Mutating a two-helix minibinder against a DUF1064 domain-containing protein

A tryptophan on a strand was the landmark of the binding site on this target, a DUF1064 domain-containing protein. The site also held a neighboring proline and phenylalanine in a loop, along with several charged side chains. All structures and outcomes described here came from model predictions, and none from experiment.

Target sequence: MKKQIQALGRLKTGQMNKTESAYCQHLELRKRAGEIAWYRFEGIKLRLADNTFYTPDFAVMLATGEMELHEVKGFWTDDARVKTKVAADQYPFRIIGVTVKPKKAGGGWNIEEF

Starting binder sequence: MERERRIRELKRRLENLIDVERQLPEYFLEDLKNDKGVTEELIGIMEKTQAGLIKSRIKLIEKAMQ

Computed backbone of the complex, before any changes:
Amino acid sequence: MKKQIQALGRLKTGQMNKTESAYCQHLELRKRAGEIAWYRFEGIKLRLADNTFYTPDFAVMLATGEMELHEVKGFWTDDARVKTKVAADQYPFRIIGVTVKPKKAGGGWNIEEF
Amino acid sequence: MERERRIRELKRRLENLIDVERQLPEYFLEDLKNDKGVTEELIGIMEKTQAGLIKSRIKLIEKAMQ
């Protein structure tokens, strides 16, 4: 059985960038509020095609039992956007893109549905 | 020919979804090890997660049949 070896990336706390770490803190607050059952940084690996894989930044299980995938970006490249769109078509999970709102715009997070 | 192609694609997507599902039990086991014991709340979350994943399989099949 090879699924767990190839698909299971161990979450390594020191490998989040600054934006991902801030978003992780946001997710932790939602978990403590009871909205999220669990989340994992780079916890789920998705096959998109033969030898083509995509690991979303966060796998998020809501308390309702719905799984979502959250992709945190400072900016989007065409390649990243394409993989995210393909994943959204092939998997039954809600997939969102998350970007930082500038402080001038009130701060917080912008959400894009895929 | 077209039907067989759609069935092969559905099978591929189901297999890929099952690979995601197989990744999840190890996270629950890690949570149990880090928890001070098995709690009713954690068991409830695990049950909801499994029910949600079954629902996800149904969604995928329904999409493919359209």

The 66-residue binder laid its first helix across the target from Asp89 and Gln90, past Pro92, Phe93 and Ile44, to Trp38 and Arg40. Its second helix met target Trp38, Met61, Glu66 and Pro92. Each step mutated the best binder so far, called the baseline.

The first step, Tyr27Phe, was computed to be favorable. On the first helix, the tyrosine had rested against target Arg40 and Gly43 and hydrogen-bonded to the Gly43 backbone. Phenylalanine gave up that bond but kept both neighbors, added target Trp38 and Ile44, and made a backbone hydrogen bond with Arg40. Binder Leu60 also settled onto target Pro92. Losing the hydroxyl probably let the ring sit better on nonpolar surface. Phe27 was kept.

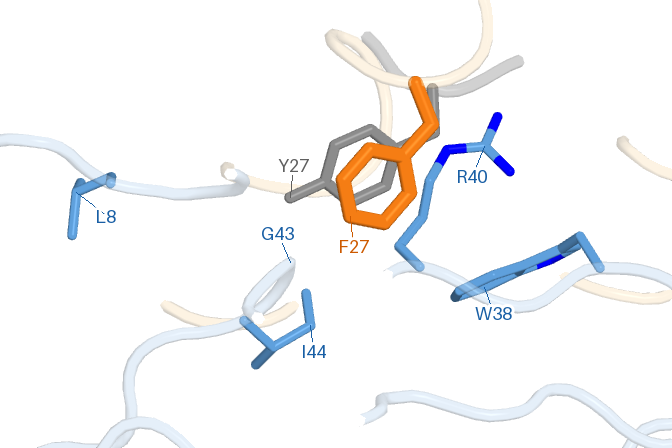
Tyr27Phe, with the old side chain in gray, the new one in orange, and target residues including Trp38, Arg40, Gly43 and Ile44 in blue. In every panel, a dashed line is a polar contact in that particular model; the text counts only contacts that most of the models share.

Leu24Glu was computed to be strongly unfavorable and was discarded. The leucine, a turn from binder Phe27, had covered target Trp38 and Ile44. With glutamate, the binder could not be placed reliably, so there were no new contacts to read. The likely cost was putting a charge on a hydrophobic patch.

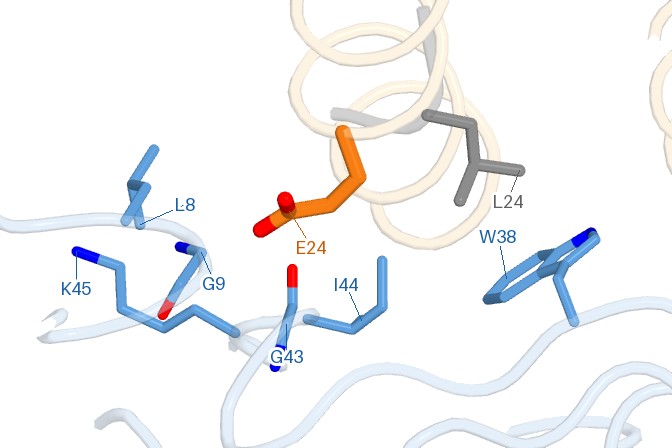
Leu24Glu, laid onto the earlier design's pose, near target Trp38, Gly43, Ile44 and Lys45.

On the second helix, Ser56Ala was computed to be favorable and entered the baseline. Both side chains lay against target Pro92, so the contacts alone did not explain the gain. A proline ring offers a hydroxyl no partner, and a plain methyl group may have matched it better.

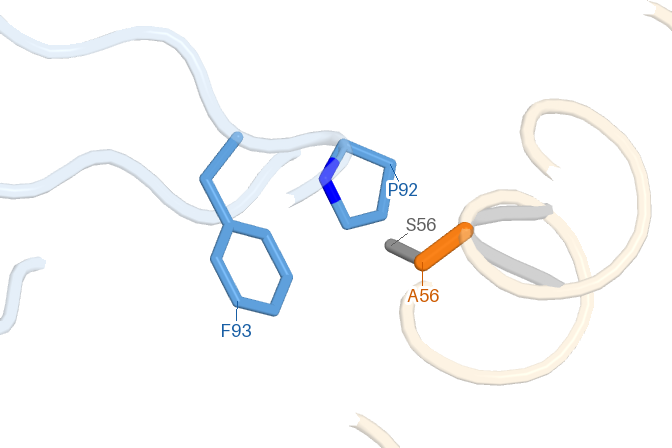
Ser56Ala beside target Pro92 and Phe93.

The next step, Leu17Gln, was computed to be unfavorable, and leucine stayed. From the first helix, glutamine reached target Pro92 and Phe93 just as leucine had. The difference was presumably chemical, since an amide pressed against these rings gives up water without gaining hydrogen bonds in return.

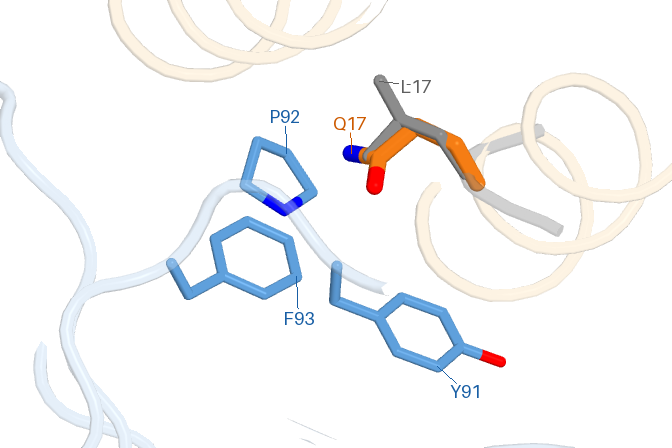
Leu17Gln with target Tyr91, Pro92 and Phe93.

Made together, Leu17Phe and Ala64Val were computed to be favorable, and both were carried forward. Binder Phe17 retained the contacts with target Pro92 and Phe93, while position 64, near the end of the second helix, had no lasting target contact in either form. Aromatic rings pack well against proline and each other, which offered a plausible reason, but the step did not separate the two mutations.

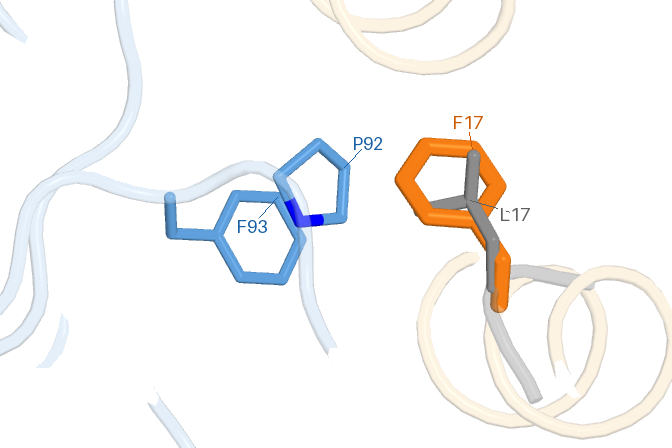
Leu17Phe next to target Pro92 and Phe93.

For Phe17Tyr, the computed outcome was strongly unfavorable, so Phe17 remained. The ring still lay on target Pro92 and Phe93, and binder Gln23 gained contact with target Lys45. However, binder Arg12 lost its hydrogen bond to target Gln90, and binder Lys63 its salt bridge to target Asp89. The added hydroxyl may have been hard to accommodate, disturbing nearby pairs. Like glutamine, tyrosine suggested that polar groups did not suit this position.

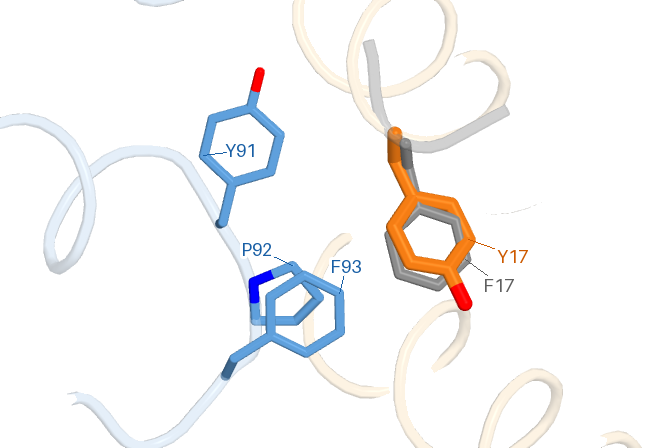
Phe17Tyr among target Tyr91, Pro92 and Phe93.

Glu15Ala was computed to be neutral and was not adopted. Neither residue at this first-helix position engaged the target consistently, which probably explained why removing the charge mattered so little.

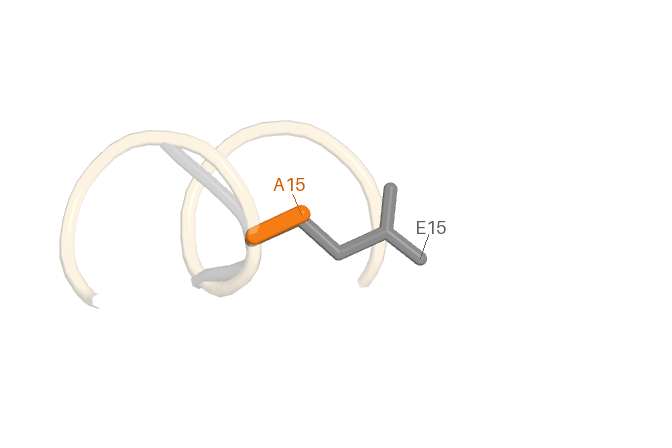
Glu15Ala, with no target residue near enough to be drawn.

Phe27Gln came next and was computed to be unfavorable. Glutamine stayed against target Arg40 and Gly43, hydrogen-bonding to the former and to the backbone of the latter, and binder Gln23 picked up target Lys45. Yet the ring's contacts with target Trp38 and Ile44 were gone. As with the original tyrosine, polar bonding seemed a poor trade for covering that nonpolar pair. The baseline kept Phe27.

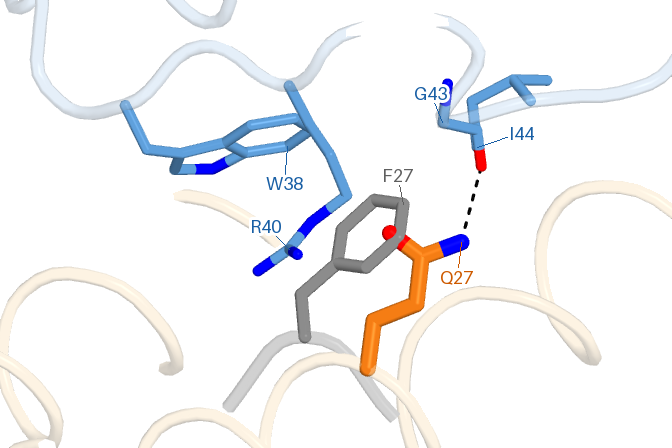
Phe27Gln with target Trp38, Arg40, Gly43 and Ile44.

The second-helix mutation Leu60Ala was computed to be highly unfavorable and was dropped. Alanine still touched target Pro92, but binder Arg13 came off target Gln90, and binder Lys63 exchanged its salt bridge to target Asp89 for hydrogen bonds to the backbone of Ala88 and Tyr91. Leucine's bulk probably both covered the proline and set the spacing for nearby side chains.

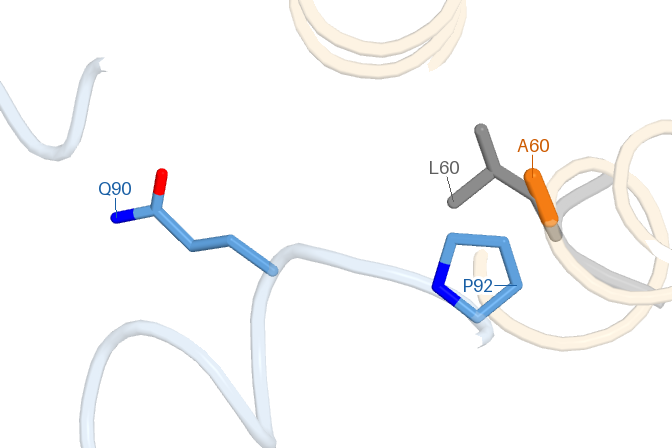
Leu60Ala near target Gln90 and Pro92.

Lys59Tyr was computed to be unfavorable by a wide margin, leaving the baseline as it was. By this stage the lysine only grazed target Pro92; tyrosine found no stable partner, and the binder shifted. Binder Phe28 and Leu42 gained target Met61 and Ala37, respectively, but binder Phe17 left target Phe93, and binder Arg13 traded its bonds with target Asp89 for one to the Gln90 backbone. The damage seemed to come from this wider rearrangement.

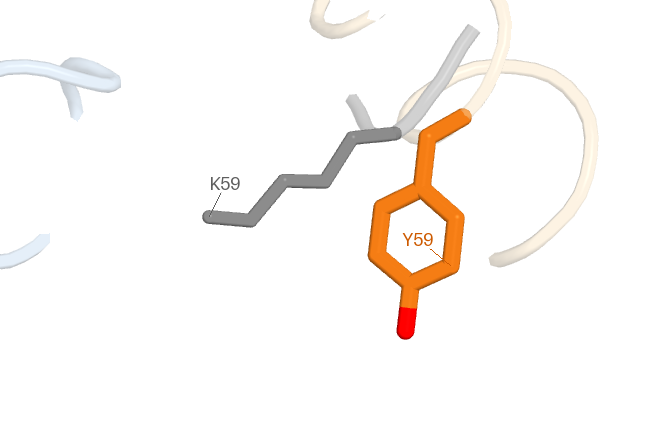
Lys59Tyr, with the old binder laid onto the new pose and no target residue close enough to draw.

With Ile45Thr, the computed outcome was essentially unchanged, and isoleucine was retained. Either side chain merely brushed target Ala37 and Trp38 from the second helix. Such a glancing contact apparently tolerated a polar group.

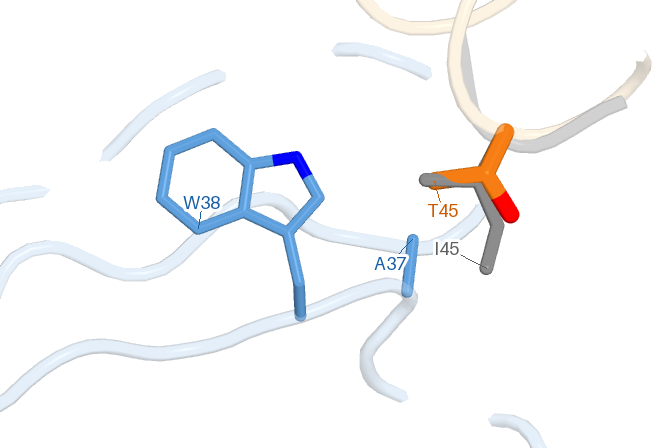
Ile45Thr alongside target Ala37 and Trp38.

The pair Thr39Ser and Lys55Arg was computed to be neutral and was not kept. Position 39, in the binder's loop, had no persistent target contact before or after. Lys55 on the second helix had none either, whereas arginine formed a salt bridge with target Glu66 and hydrogen bonds to the backbone of Thr64 and Gly65. Binder Gln23 also met target Lys45. The new bonds brought no evident net gain, perhaps because exposed polar groups are already well served by water.

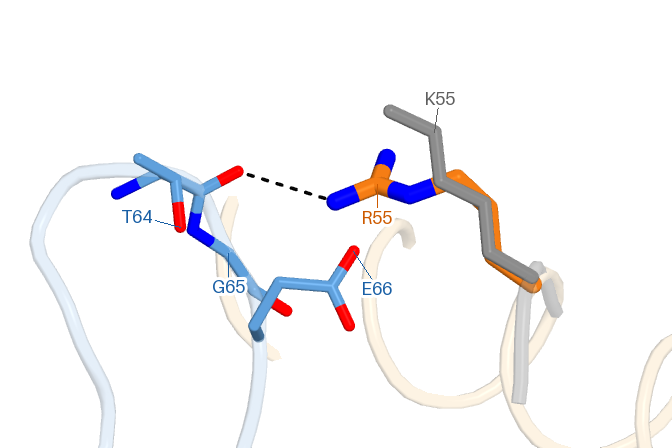
Lys55Arg with target Thr64, Gly65 and Glu66.

A step combining Asp35Gln, Lys55Arg, Arg57Lys and Lys59Arg was computed to be favorable, and all four joined the baseline. Binder positions 35 and 57 had no regular target partner in either form. Arg55 again paired with target Glu66 and bonded to the Thr64 backbone. Where lysine had only skimmed target Pro92, Arg59 hydrogen-bonded to its backbone and also bridged to Glu66. Binder Leu24 lost contact with target Ile44. Arginine's broad guanidinium group can span several acceptors, and the earlier neutral result involving Lys55Arg made Arg59 a plausible contributor, though no variant isolated it.

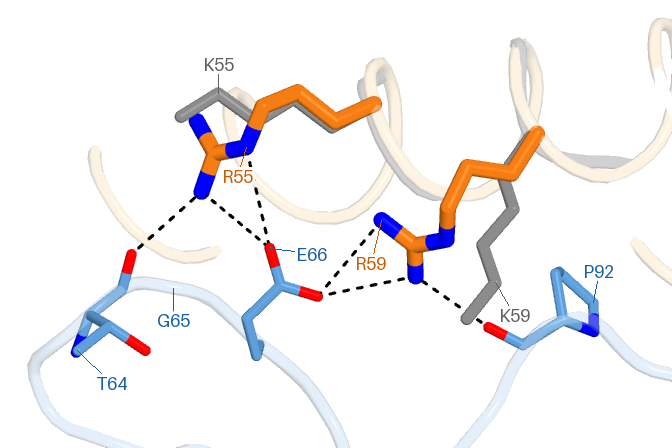
Lys59Arg and Lys55Arg near target Thr64, Gly65, Glu66 and Pro92.

Arg12Tyr, Gly52Ser, Arg55Val and Leu60Gly were jointly computed to be very unfavorable and were set aside. Tyr12 leaned on target Arg47 instead of bonding to Gln90, and binder Asn16 gained a hydrogen bond to that arginine. Ser52 reached target Met61 and bonded to the backbone of Gly65, which glycine had hardly touched. Against this, Val55 lost the links to target Thr64 and Glu66, Gly60 scarcely reached target Pro92, and binder Lys48 let go of target Ala63 and Gly65. The Leu60Ala result made position 60 a suspect, especially as glycine also tends to destabilize helices, but the blame could not be divided.

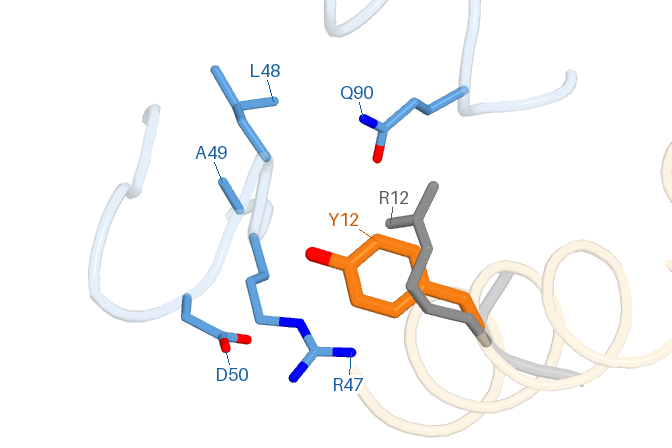
Arg12Tyr with target Arg47, Leu48, Ala49, Asp50 and Gln90.

Asp31Val was computed to make little difference, so aspartate stayed on the first helix. Its salt bridge with target Arg40 gave way to a faint contact with target Gly9. Binder Phe27 lost its backbone bond with Arg40 and its contacts with Gly43 and Ile44, while binder Leu53 gained target Phe93. The bridge appeared dispensable, possibly because binder Glu30 could pair with the same arginine or because the new packing compensated.

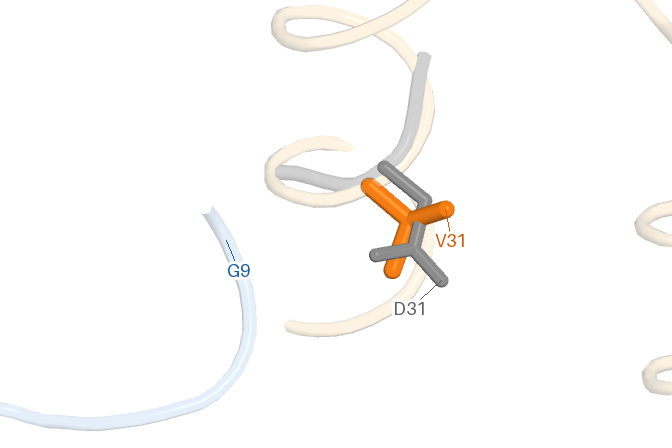
Asp31Val near target Gly9, with the old binder laid onto the new pose.

The combination of Phe17Leu, Leu53Phe, Arg55Gly and Ala56Glu was computed to be strongly unfavorable and was rejected. Leu17 still met target Pro92 and Phe93. Phe53 lay on target Met61, Met67 and Phe93, where leucine had made only light contact, and binder Phe28 reached target Trp38. Glu56 stayed on target Pro92, added Phe93 and bonded to the Met67 backbone. However, binder positions 55 and 59 both lost their salt bridges to target Glu66, binder Glu30 lost target Arg40, and binder Lys48 left target Gly65. A carboxylate against nonpolar rings, with the broken charge pairs, may have outweighed the extra packing, although no single cause was established.

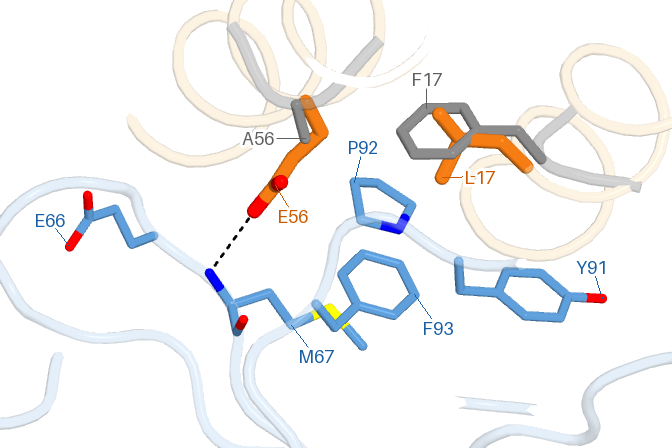
Phe17Leu and Ala56Glu with target Glu66, Met67, Tyr91, Pro92 and Phe93.

When Leu24Tyr, Phe27Thr, Ile45Asp and Leu53Ile were introduced together, the result was computed to be highly unfavorable, and none was kept. No dependable binding arrangement emerged. In the baseline, binder Leu24 and Phe27 had covered target Trp38, with Ile45 at its edge, while binder Leu53 lightly touched target Gly65 and Phe93. Surrounding the tryptophan with more polar side chains plausibly undid that patch, though the individual effects remained unknown.

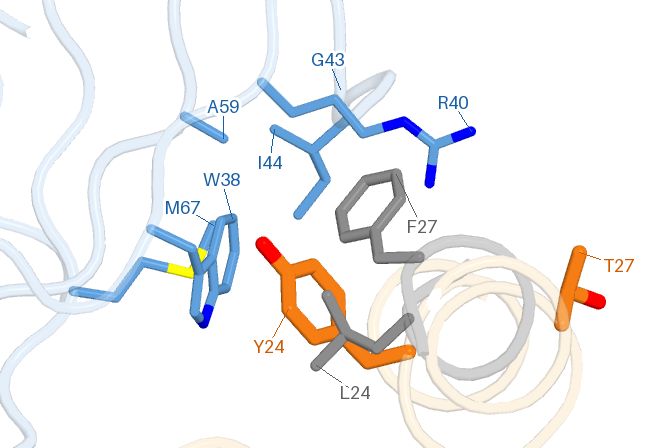
Leu24Tyr and Phe27Thr with target residues including Trp38, Arg40, Gly43 and Ile44.

Arg13Glu, Asn16Trp, Leu24Val and Phe28Leu, taken as a group, were computed to be very unfavorable, and the baseline stood. Trp16 added target Leu48 and Ala49 to asparagine's partners, Arg47 and Tyr91. Val24 kept target Trp38, and Leu28 met it more fully than phenylalanine had. Glu13, however, lost arginine's salt bridge and backbone hydrogen bond with target Asp89 and barely reached Gln90. The links from binder Arg12 to target Gln90 and binder Lys63 to target Asp89 went too. Repulsion between Glu13 and Asp89 was a reasonable explanation, but it was not tested alone.

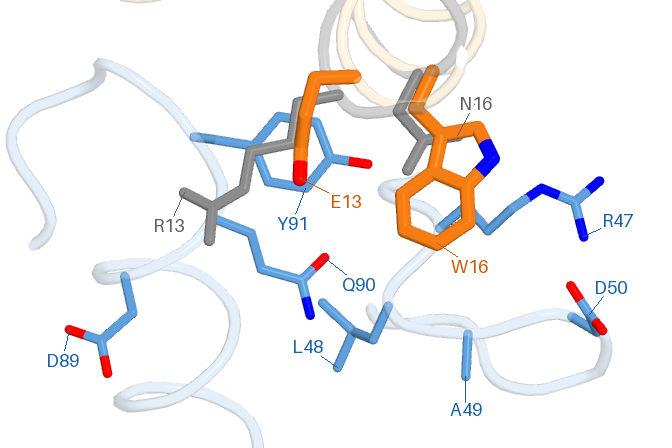
Asn16Trp and Arg13Glu near target Arg47, Leu48, Ala49, Asp89, Gln90 and Tyr91.

The best design overall carried Leu17Phe, Tyr27Phe, Asp35Gln, Lys55Arg, Ser56Ala, Arg57Lys, Lys59Arg and Ala64Val. It was computed to be far more favorable than the start, and its interface was predicted with confidence.

Final binder sequence: MERERRIRELKRRLENFIDVERQLPEFFLEDLKNQKGVTEELIGIMEKTQAGLIRAKIRLIEKVMQ

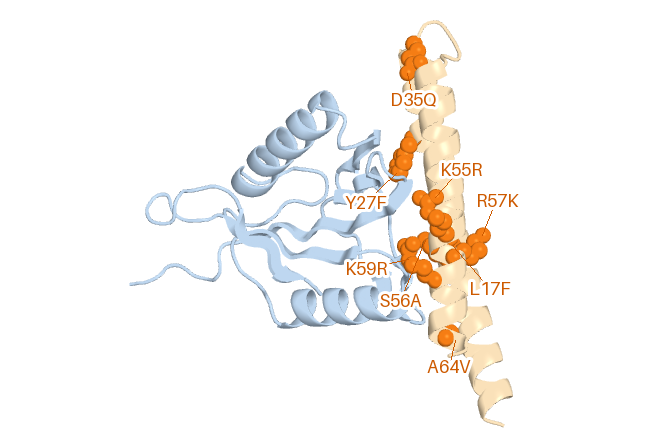
The whole final complex, with the target in pale blue, the binder in pale orange, and side chains that differ from the start as orange spheres.

Taken together, the predictions favored nonpolar cover for two target patches. Around target Trp38 and Ile44, this meant binder Phe27 and Leu24, with Val20 reaching across to the other patch. Around target Pro92 and Phe93, it meant a wholly hydrophobic side chain at binder position 17, phenylalanine in the best design, with a small alanine at 56 and a bulky leucine at 60. At the margins, the favored design offered binder Arg13 and Lys63 to target Asp89, and binder Arg55 and Arg59 to target Glu66, although the separate worth of these pairs was less certain. Binder positions 15, 31 and 45 tolerated the changes tried.

The predictions argued against polar or charged groups on either patch, shrinking position 60, and tyrosine at 59. Extra contacts elsewhere were no sure sign of a better design, particularly when they came at the expense of nonpolar cover or the salt bridges to target Asp89 and Glu66.